The starting design is a 126-residue nanobody that sits against an AFG1-like ATPase from Paraburkholderia, using all three of its CDR loops.

The target sequence, which may be one domain of the protein: MIHFDGARDYRFGGEQAQMPHFFAPLDAATREALLRIFVRYEGSETLDPVTVSAAGRPFVARAAGAALLWADFENLCVASRSHLDYLDLAEQWHGLILDNVRNEWLSTSHTLQRLIWLVDIFYDRKRALFIASDEPIETALSGLQGAHDLSRTLSRLADMQSRAYRNTLDGTREVSADTPADALDDPA

The starting nanobody, numbered sequentially along the chain rather than by an antibody scheme: QVQLQESGGGLVMTGGSLRLSCAVSGRTDSVKIMAWFRQAPGKEREFVSGMKWKNGITYSADSVKDRFTISRDKTKNTVYLQMNSLKPEDTAVYYCAARGGVYLGSFGDLDAYDYWGQGTQVTVSS

A model of the two together, with the target as the first chain:
Amino acid sequence: MIHFDGARDYRFGGEQAQMPHFFAPLDAATREALLRIFVRYEGSETLDPVTVSAAGRPFVARAAGAALLWADFENLCVASRSHLDYLDLAEQWHGLILDNVRNEWLSTSHTLQRLIWLVDIFYDRKRALFIASDEPIETALSGLQGAHDLSRTLSRLADMQSRAYRNTLDGTREVSADTPADALDDPA
Amino acid sequence: QVQLQESGGGLVMTGGSLRLSCAVSGRTDSVKIMAWFRQAPGKEREFVSGMKWKNGITYSADSVKDRFTISRDKTKNTVYLQMNSLKPEDTAVYYCAARGGVYLGSFGDLDAYDYWGQGTQVTVSS
Repeated sequence: MIHFDGARDYRFGGEQAQMPHFFAPLDAATREALLRIFVRYEGSETLDPVTVSAAGRPFVARAAGAALLWADFENLCVASRSHLDYLDLAEQWHGLILDNVRNEWLSTSHTLQRLIWLVDIFYDRKRALFIASDEPIETALSGLQGAHDLSRTLSRLADMQSRAYRNTLDGTREVSADTPADALDDPA
Repeated sequence: QVQLQESGGGLVMTGGSLRLSCAVSGRTDSVKIMAWFRQAPGKEREFVSGMKWKNGITYSADSVKDRFTISRDKTKNTVYLQMNSLKPEDTAVYYCAARGGVYLGSFGDLDAYDYWGQGTQVTVSS
């Protein structure tokens, strides 16, 4: 298992505890890290671009697996969408890799509002969120806070990186001990 | 909860075709993914083909992707596995599985599937 900065597989540390969710800048090392995240959870066989839909509005995703969607910020937040789109995404997917978040778009009120909705909805439903951006996403949003009250969004992004939140995502799979023993393995 | 009932198994000659069915009942609105797995004698259960229920995105294992097609009939809450160009190595018990829980995991992750059918035997003879 390999953690953060997928371009540098020799990085050491607790791989599960050190697998970051937020990446910057938008370079080849970040691209490789996102690829490693997708492959870790989905394998490599679902890496082909695919058309998906959010609330009836189609877009091309970079990849869409059983549980993890890899999509461009432009398609999700620069494109005109309502909070219902993000509710539908969270219904269909357990996690999202939100790619290509550029600073120029974050300063636009409508685009920022859509990111706020996305973060709120994914957080409320305990979904995984991975973000790749021009600069660290928490830094970029803190720089905008003077014009907007982003305290809740920043708090939720920070919590999404916490060990407790990440364990909730992994622990859900580990708590399948209530599955009938004859269907899987030993009784608990 | 969700209950799954497979049917359509049987004996078929090499090169032949079969269509398996999986009837889905109970809380069908909670199903996120349907899949087919198979288990040959002495082997581990392995992924065959899967489908996201609501949007119809499918994925099939490399060994079968040119020969097997998963599909569904939403009005009957039924999932199908069309198996063409069958080979002796396709001989196995075929299981229908459903994922209703919210997990990160690939189509082939056995631990991600909450509900399982009892299986149907497919035997491919020379």

All structures and outcomes here are computed rather than measured, so real binding may differ.

In CDR1, Lys32 forms a salt bridge with target Glu91, and Ile33 rests on target Ala66. In CDR2, Lys52 hydrogen-bonds to the target backbone at Ala66 and Gln92, Asn55 bonds to target Gln92, and Ile57 lies against target Trp93. CDR3 covers target Tyr41, Gly65, Ala66 and His94, largely with hydrophobic side chains. Each variant is built on the best design so far and compared with it, and only improvements are carried forward.

Were the binder to take on Val102Thr and Ser106Ile, the predicted result would be a large loss of binding. In CDR3, Val102 touches target His94, while Ser106 makes a backbone hydrogen bond to target Tyr41. The variant has no reliable placement. Added polarity at 102 or branched bulk at 106 could be responsible.

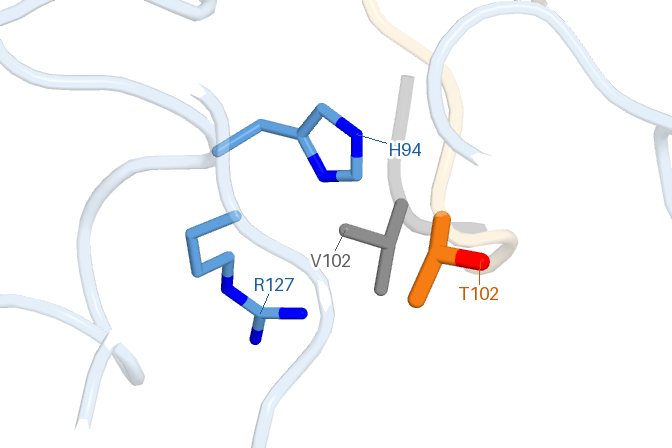
Val102Thr near target His94 and Arg127, with the old side chain gray, the new one orange and target residues blue. Each close-up shows one of several predicted models, with close polar atoms joined by dashes; only those that persist from model to model count as bonds in the text.

If I had to sum up the prediction for Gly105Pro, it'd be much worse. This CDR3 glycine brushes target Tyr41, Glu42, Ala66 and Ala67, and with proline no convincing complex emerges. The loop may need a backbone shape that proline's ring forbids.

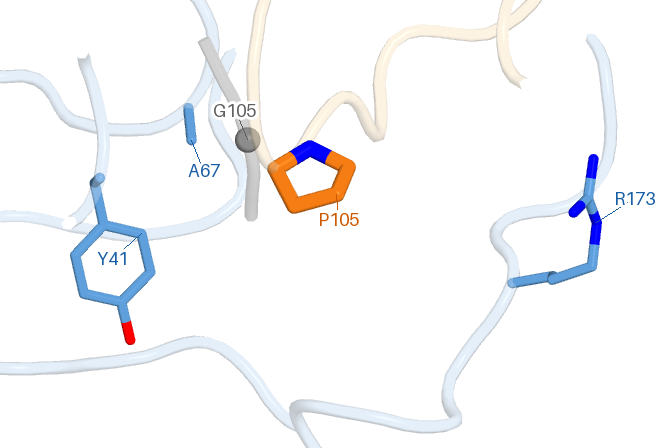
Gly105Pro beside target Tyr41, Ala67 and Arg173.

Arg99Glu is expected to impair binding severely. Arg99, in CDR3, only grazes target Ala66, yet reversing its charge leaves the binder's position uncertain. So slight a contact does not explain the loss.

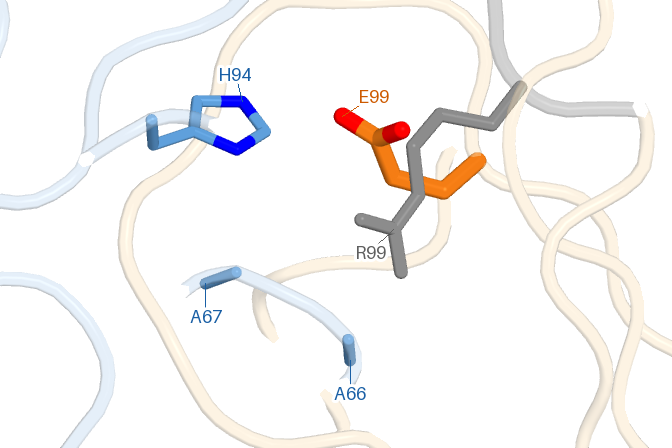
Arg99Glu with target Ala66, Ala67 and His94.

The Ser106Gly form of the binder is predicted to grip the target more tightly. It gives up serine's contact with target Glu42 but keeps the hydrogen bond to target Tyr41, which runs between backbones and needs no side chain. Glycine may let the loop settle more comfortably around that bond. This change is carried forward.

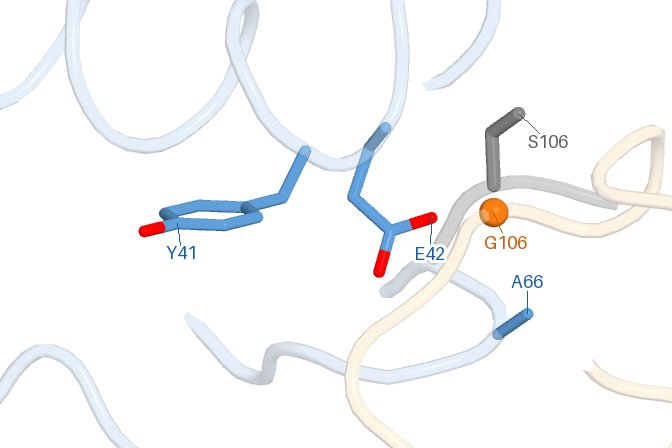
Ser106Gly beside target Tyr41, Glu42 and Ala66.

Adding Asp29Phe and Lys54Arg would bring a large loss of modelled binding. In CDR1, Asp29 has no steady partner, and phenylalanine only skims target Asp185. In CDR2, arginine preserves lysine's salt bridge to target Asp88 and its contact with target Gln92. The binder shifts, however, and its Val102 leaves target Trp93. A poorly buried phenylalanine may be the cost, though the pair cannot establish that.

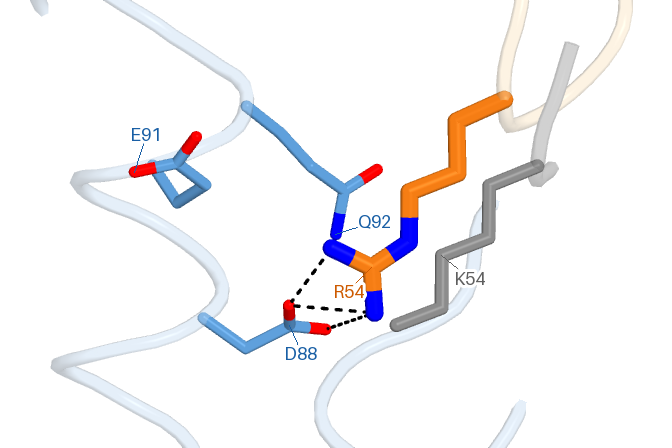
Lys54Arg with target Asp88, Glu91 and Gln92.

In short, the computed verdict on Ile33Pro with Asn55Ser is far worse. Proline still meets target Ala66, but the shorter serine loses Asn55's hydrogen bonds to target Gln92 and the backbone of target Ser53. The binder moves, breaking its Lys32 salt bridge and pulling Val102 off target Trp93 and Arg127. Both the lost bonds and a stiffened CDR1 could contribute.

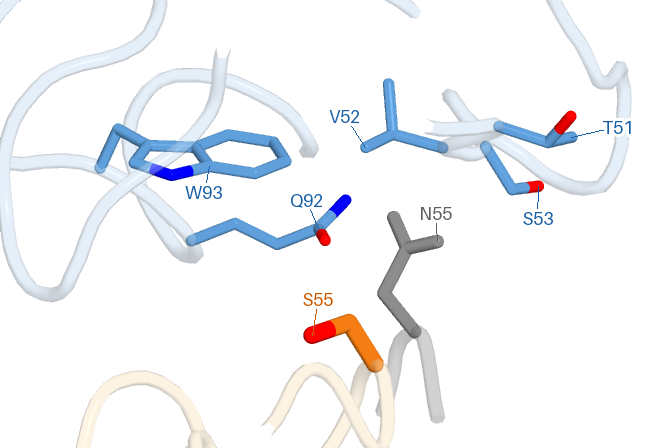
Asn55Ser near target Ser53, Gln92 and Trp93.

Lys32Ile with Lys52Asp probably impairs binding greatly, according to the prediction. Isoleucine cannot replace the salt bridge to target Glu91, and aspartate cannot donate Lys52's hydrogen bonds to the target's backbone carbonyls. No dependable pose is found, and the two effects cannot be separated.

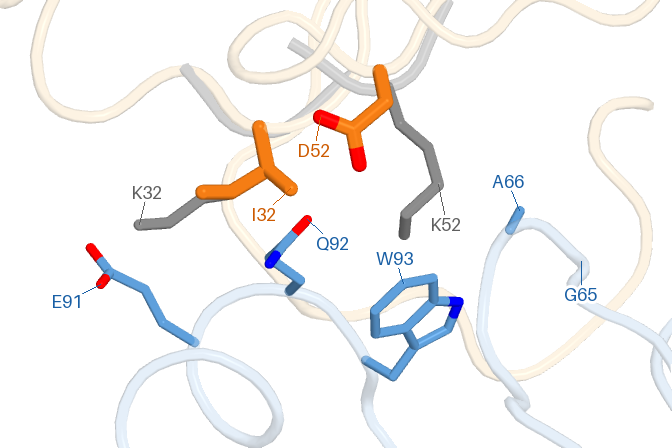
Lys52Asp and Lys32Ile laid onto the earlier design's pose, with target Ala66, Glu91, Gln92 and Trp93.

The Lys52Tyr form is modelled as gripping far less tightly. This change isolates position 52, and again the binder finds no clear seat. A rigid aromatic ring seems a poor substitute for a flexible, positive side chain that lies along target Trp93 and reaches the backbone at Ala66 and Gln92.

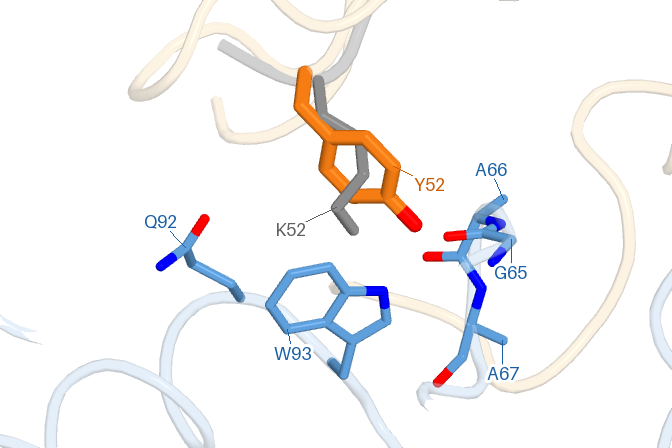
Lys52Tyr laid onto the earlier design's pose, near target Ala66, Gln92 and Trp93.

Were the binder to acquire Gly106Lys and Phe107Leu, predicted binding would fall sharply. Lys106 touches target Gly43 but lacks the backbone bond to target Tyr41. Leucine reaches only target Ala66, whereas phenylalanine also covers Gly65, where a flat ring can plausibly lie close to the backbone. The binder shifts, and new hydrogen bonds from its Tyr59 to the target backbone do not compensate.

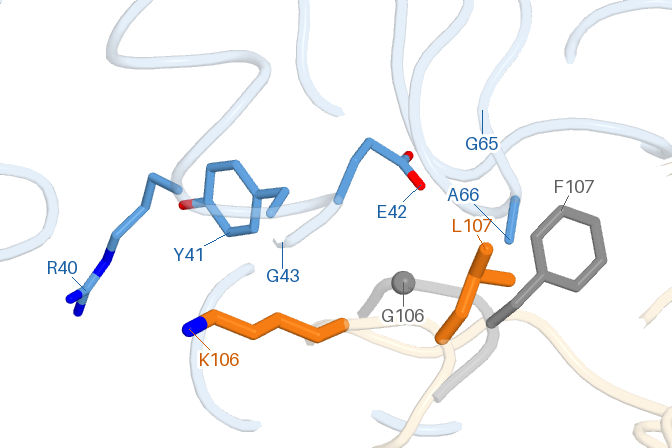
Gly106Lys and Phe107Leu with target Tyr41, Gly43, Gly65 and Ala66.

Summed up briefly, the forecast for Ile57Glu with Gly105Ser is much worse. As the pose shifts, residue 57 trades target Trp93 for Val50, while Ser105 keeps glycine's faint contacts. Placing a carboxylate on a hydrophobic surface is probably costly, although serine may also disturb CDR3.

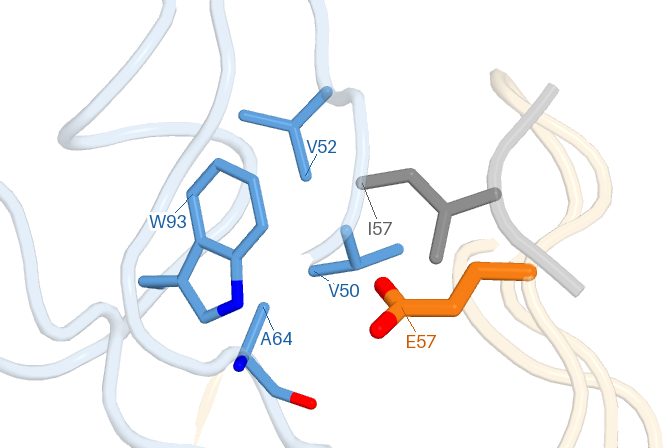
Ile57Glu among target Val50, Val52, Ala64 and Trp93.

Lys52Arg with Phe107Gly is expected to weaken binding greatly. Arginine keeps the bonds to the backbone of target Ala66 and Gln92, but glycine gives up the ring's packing over target Gly65 and Ala66. The binder repositions, losing the salt bridges from its Lys32 and Lys54. The missing ring is the likelier cause.

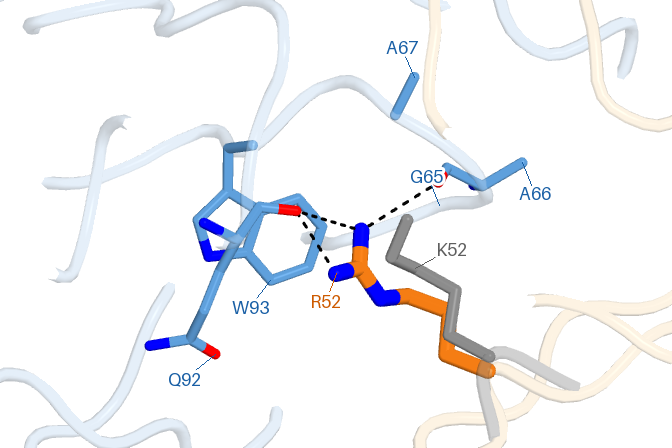
Lys52Arg near target Ala66, Gln92 and Trp93, with the old binder laid onto the new pose.

The form carrying Arg99Leu and Val102Pro has a far looser predicted grip. Arg99 scarcely meets the target, but Val102 nestles against target Trp93, His94 and Arg127. The variant cannot be placed with confidence. Proline may distort this part of CDR3, and the earlier Arg99Glu result suggests that losing arginine could matter too.

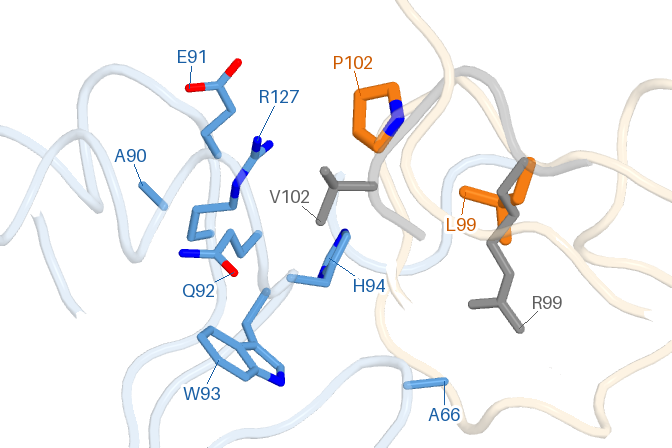
Val102Pro and Arg99Leu laid onto the earlier design's pose, with target Ala66, Trp93, His94 and Arg127.

Were the binder to take on Lys52Arg and Tyr59His, the result would be an improvement in predicted binding. Arg52 retains lysine's hydrogen bonds and also reaches the backbone of target Gly65, as suits a broad guanidinium group that donates in several directions. His59, in CDR2, loses tyrosine's contacts with target Glu45 and Thr46 and just brushes Ser44, while binder Ile57 gains target Val50. Arginine, now with Phe107 intact, plausibly supplies the gain, but neither change is tested alone. Both are kept.

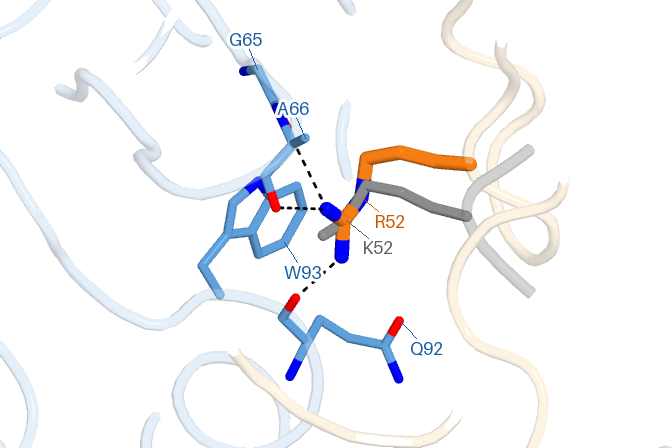
Lys52Arg with target Gly65, Ala66, Gln92 and Trp93.

If I had to sum up the prediction for Lys54Arg with Leu104Ala in a word, it'd be better. Arg54 keeps the salt bridge to target Asp88 and adds contact with Gln92. In CDR3, Ala104 still touches target Tyr41 and His94 but no longer reaches Leu68 or Leu169. The pose adjusts, bringing binder Ile57 against target Ala64. The smaller residue may allow a better seating, though the credit cannot be divided. Both changes join the best design so far.

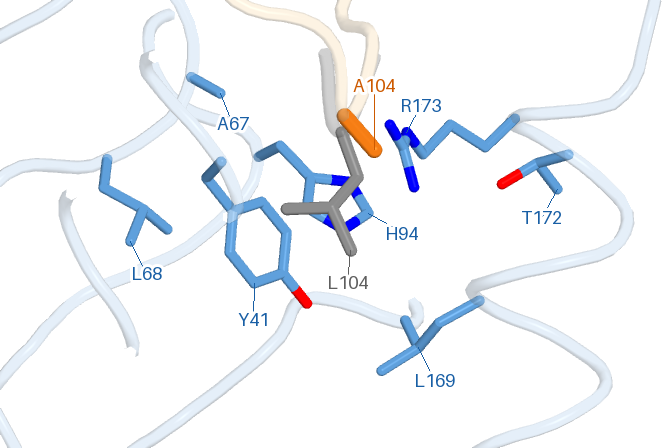
Leu104Ala among target Tyr41, Leu68, His94 and Leu169.

Arg52Ile with Ile57Gln is predicted to impair binding heavily. Ile52 touches target Ala66, but its side chain cannot make arginine's hydrogen bonds. Gln57 loses the packing against target Val50 and Ala64 and only grazes Trp93, and the binder shifts. Each position appears to receive the chemistry that better suits the other.

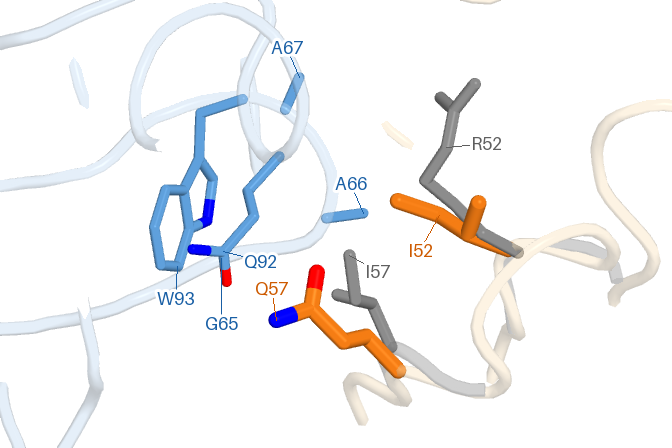
Arg52Ile and Ile57Gln near target Gly65, Ala66, Gln92 and Trp93, with the old binder laid onto the new pose.

The form with Arg54Lys and Asn55Gln is expected to grip about as tightly. Lysine holds the salt bridge to target Asp88 but loses contact with Gln92. Asn55 by now only skims the target, whereas the longer glutamine bonds to target Gln92 and lies against Trp93 in a shifted pose. Gain and loss may cancel, and neither change is retained.

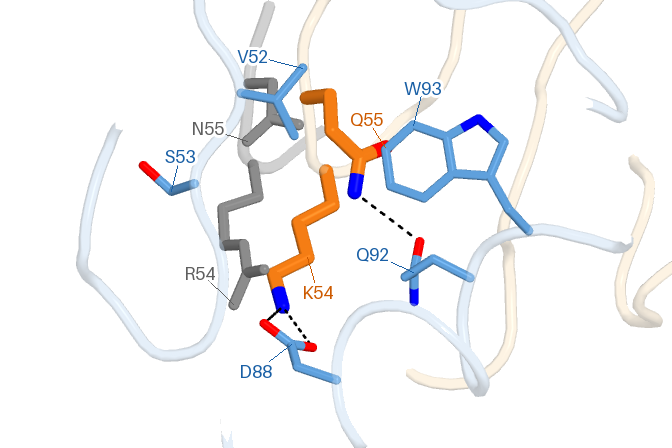
Arg54Lys and Asn55Gln with target Asp88, Gln92 and Trp93.

The best design overall carries Lys52Arg, Lys54Arg, Tyr59His, Leu104Ala and Ser106Gly. Its interface is confidently modelled, and it is predicted to bind far better than the starting design.

Its sequence: QVQLQESGGGLVMTGGSLRLSCAVSGRTDSVKIMAWFRQAPGKEREFVSGMRWRNGITHSADSVKDRFTISRDKTKNTVYLQMNSLKPEDTAVYYCAARGGVYAGGFGDLDAYDYWGQGTQVTVSS

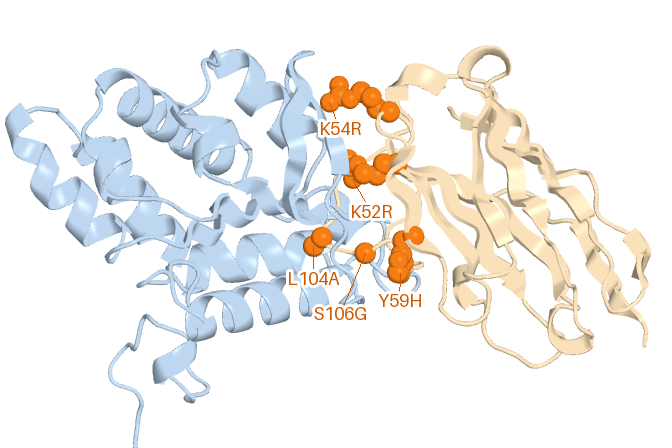
The whole final complex, with the target pale blue, the binder pale orange and side chains that differ from the start as orange spheres.

Against this target, the predictions favor a long, positive hydrogen-bond donor at binder position 52, with arginine reaching the target backbone at Gly65, Ala66 and Gln92. They also favor a positive residue at 54, facing target Asp88. Hydrophobic side chains carry much of the rest: Ile33 on target Ala66, Ile57 on Val50 and Ala64, Val102 on Trp93, His94 and Arg127, and the Phe107 ring over Gly65 and Ala66. Small residues suit the intervening stretch of CDR3, with alanine sufficient at 104 and glycine preferred at 105 and 106, the latter bonding through its backbone to target Tyr41.

The clearest things to avoid in the binder are tyrosine at 52, glutamate at 99 and proline at 105. Paired changes also argue, less firmly, against acidic or hydrophobic residues at 52, polar ones at 57 or 102, proline at 33 or 102, bulk at 106, and removing the ring at 107.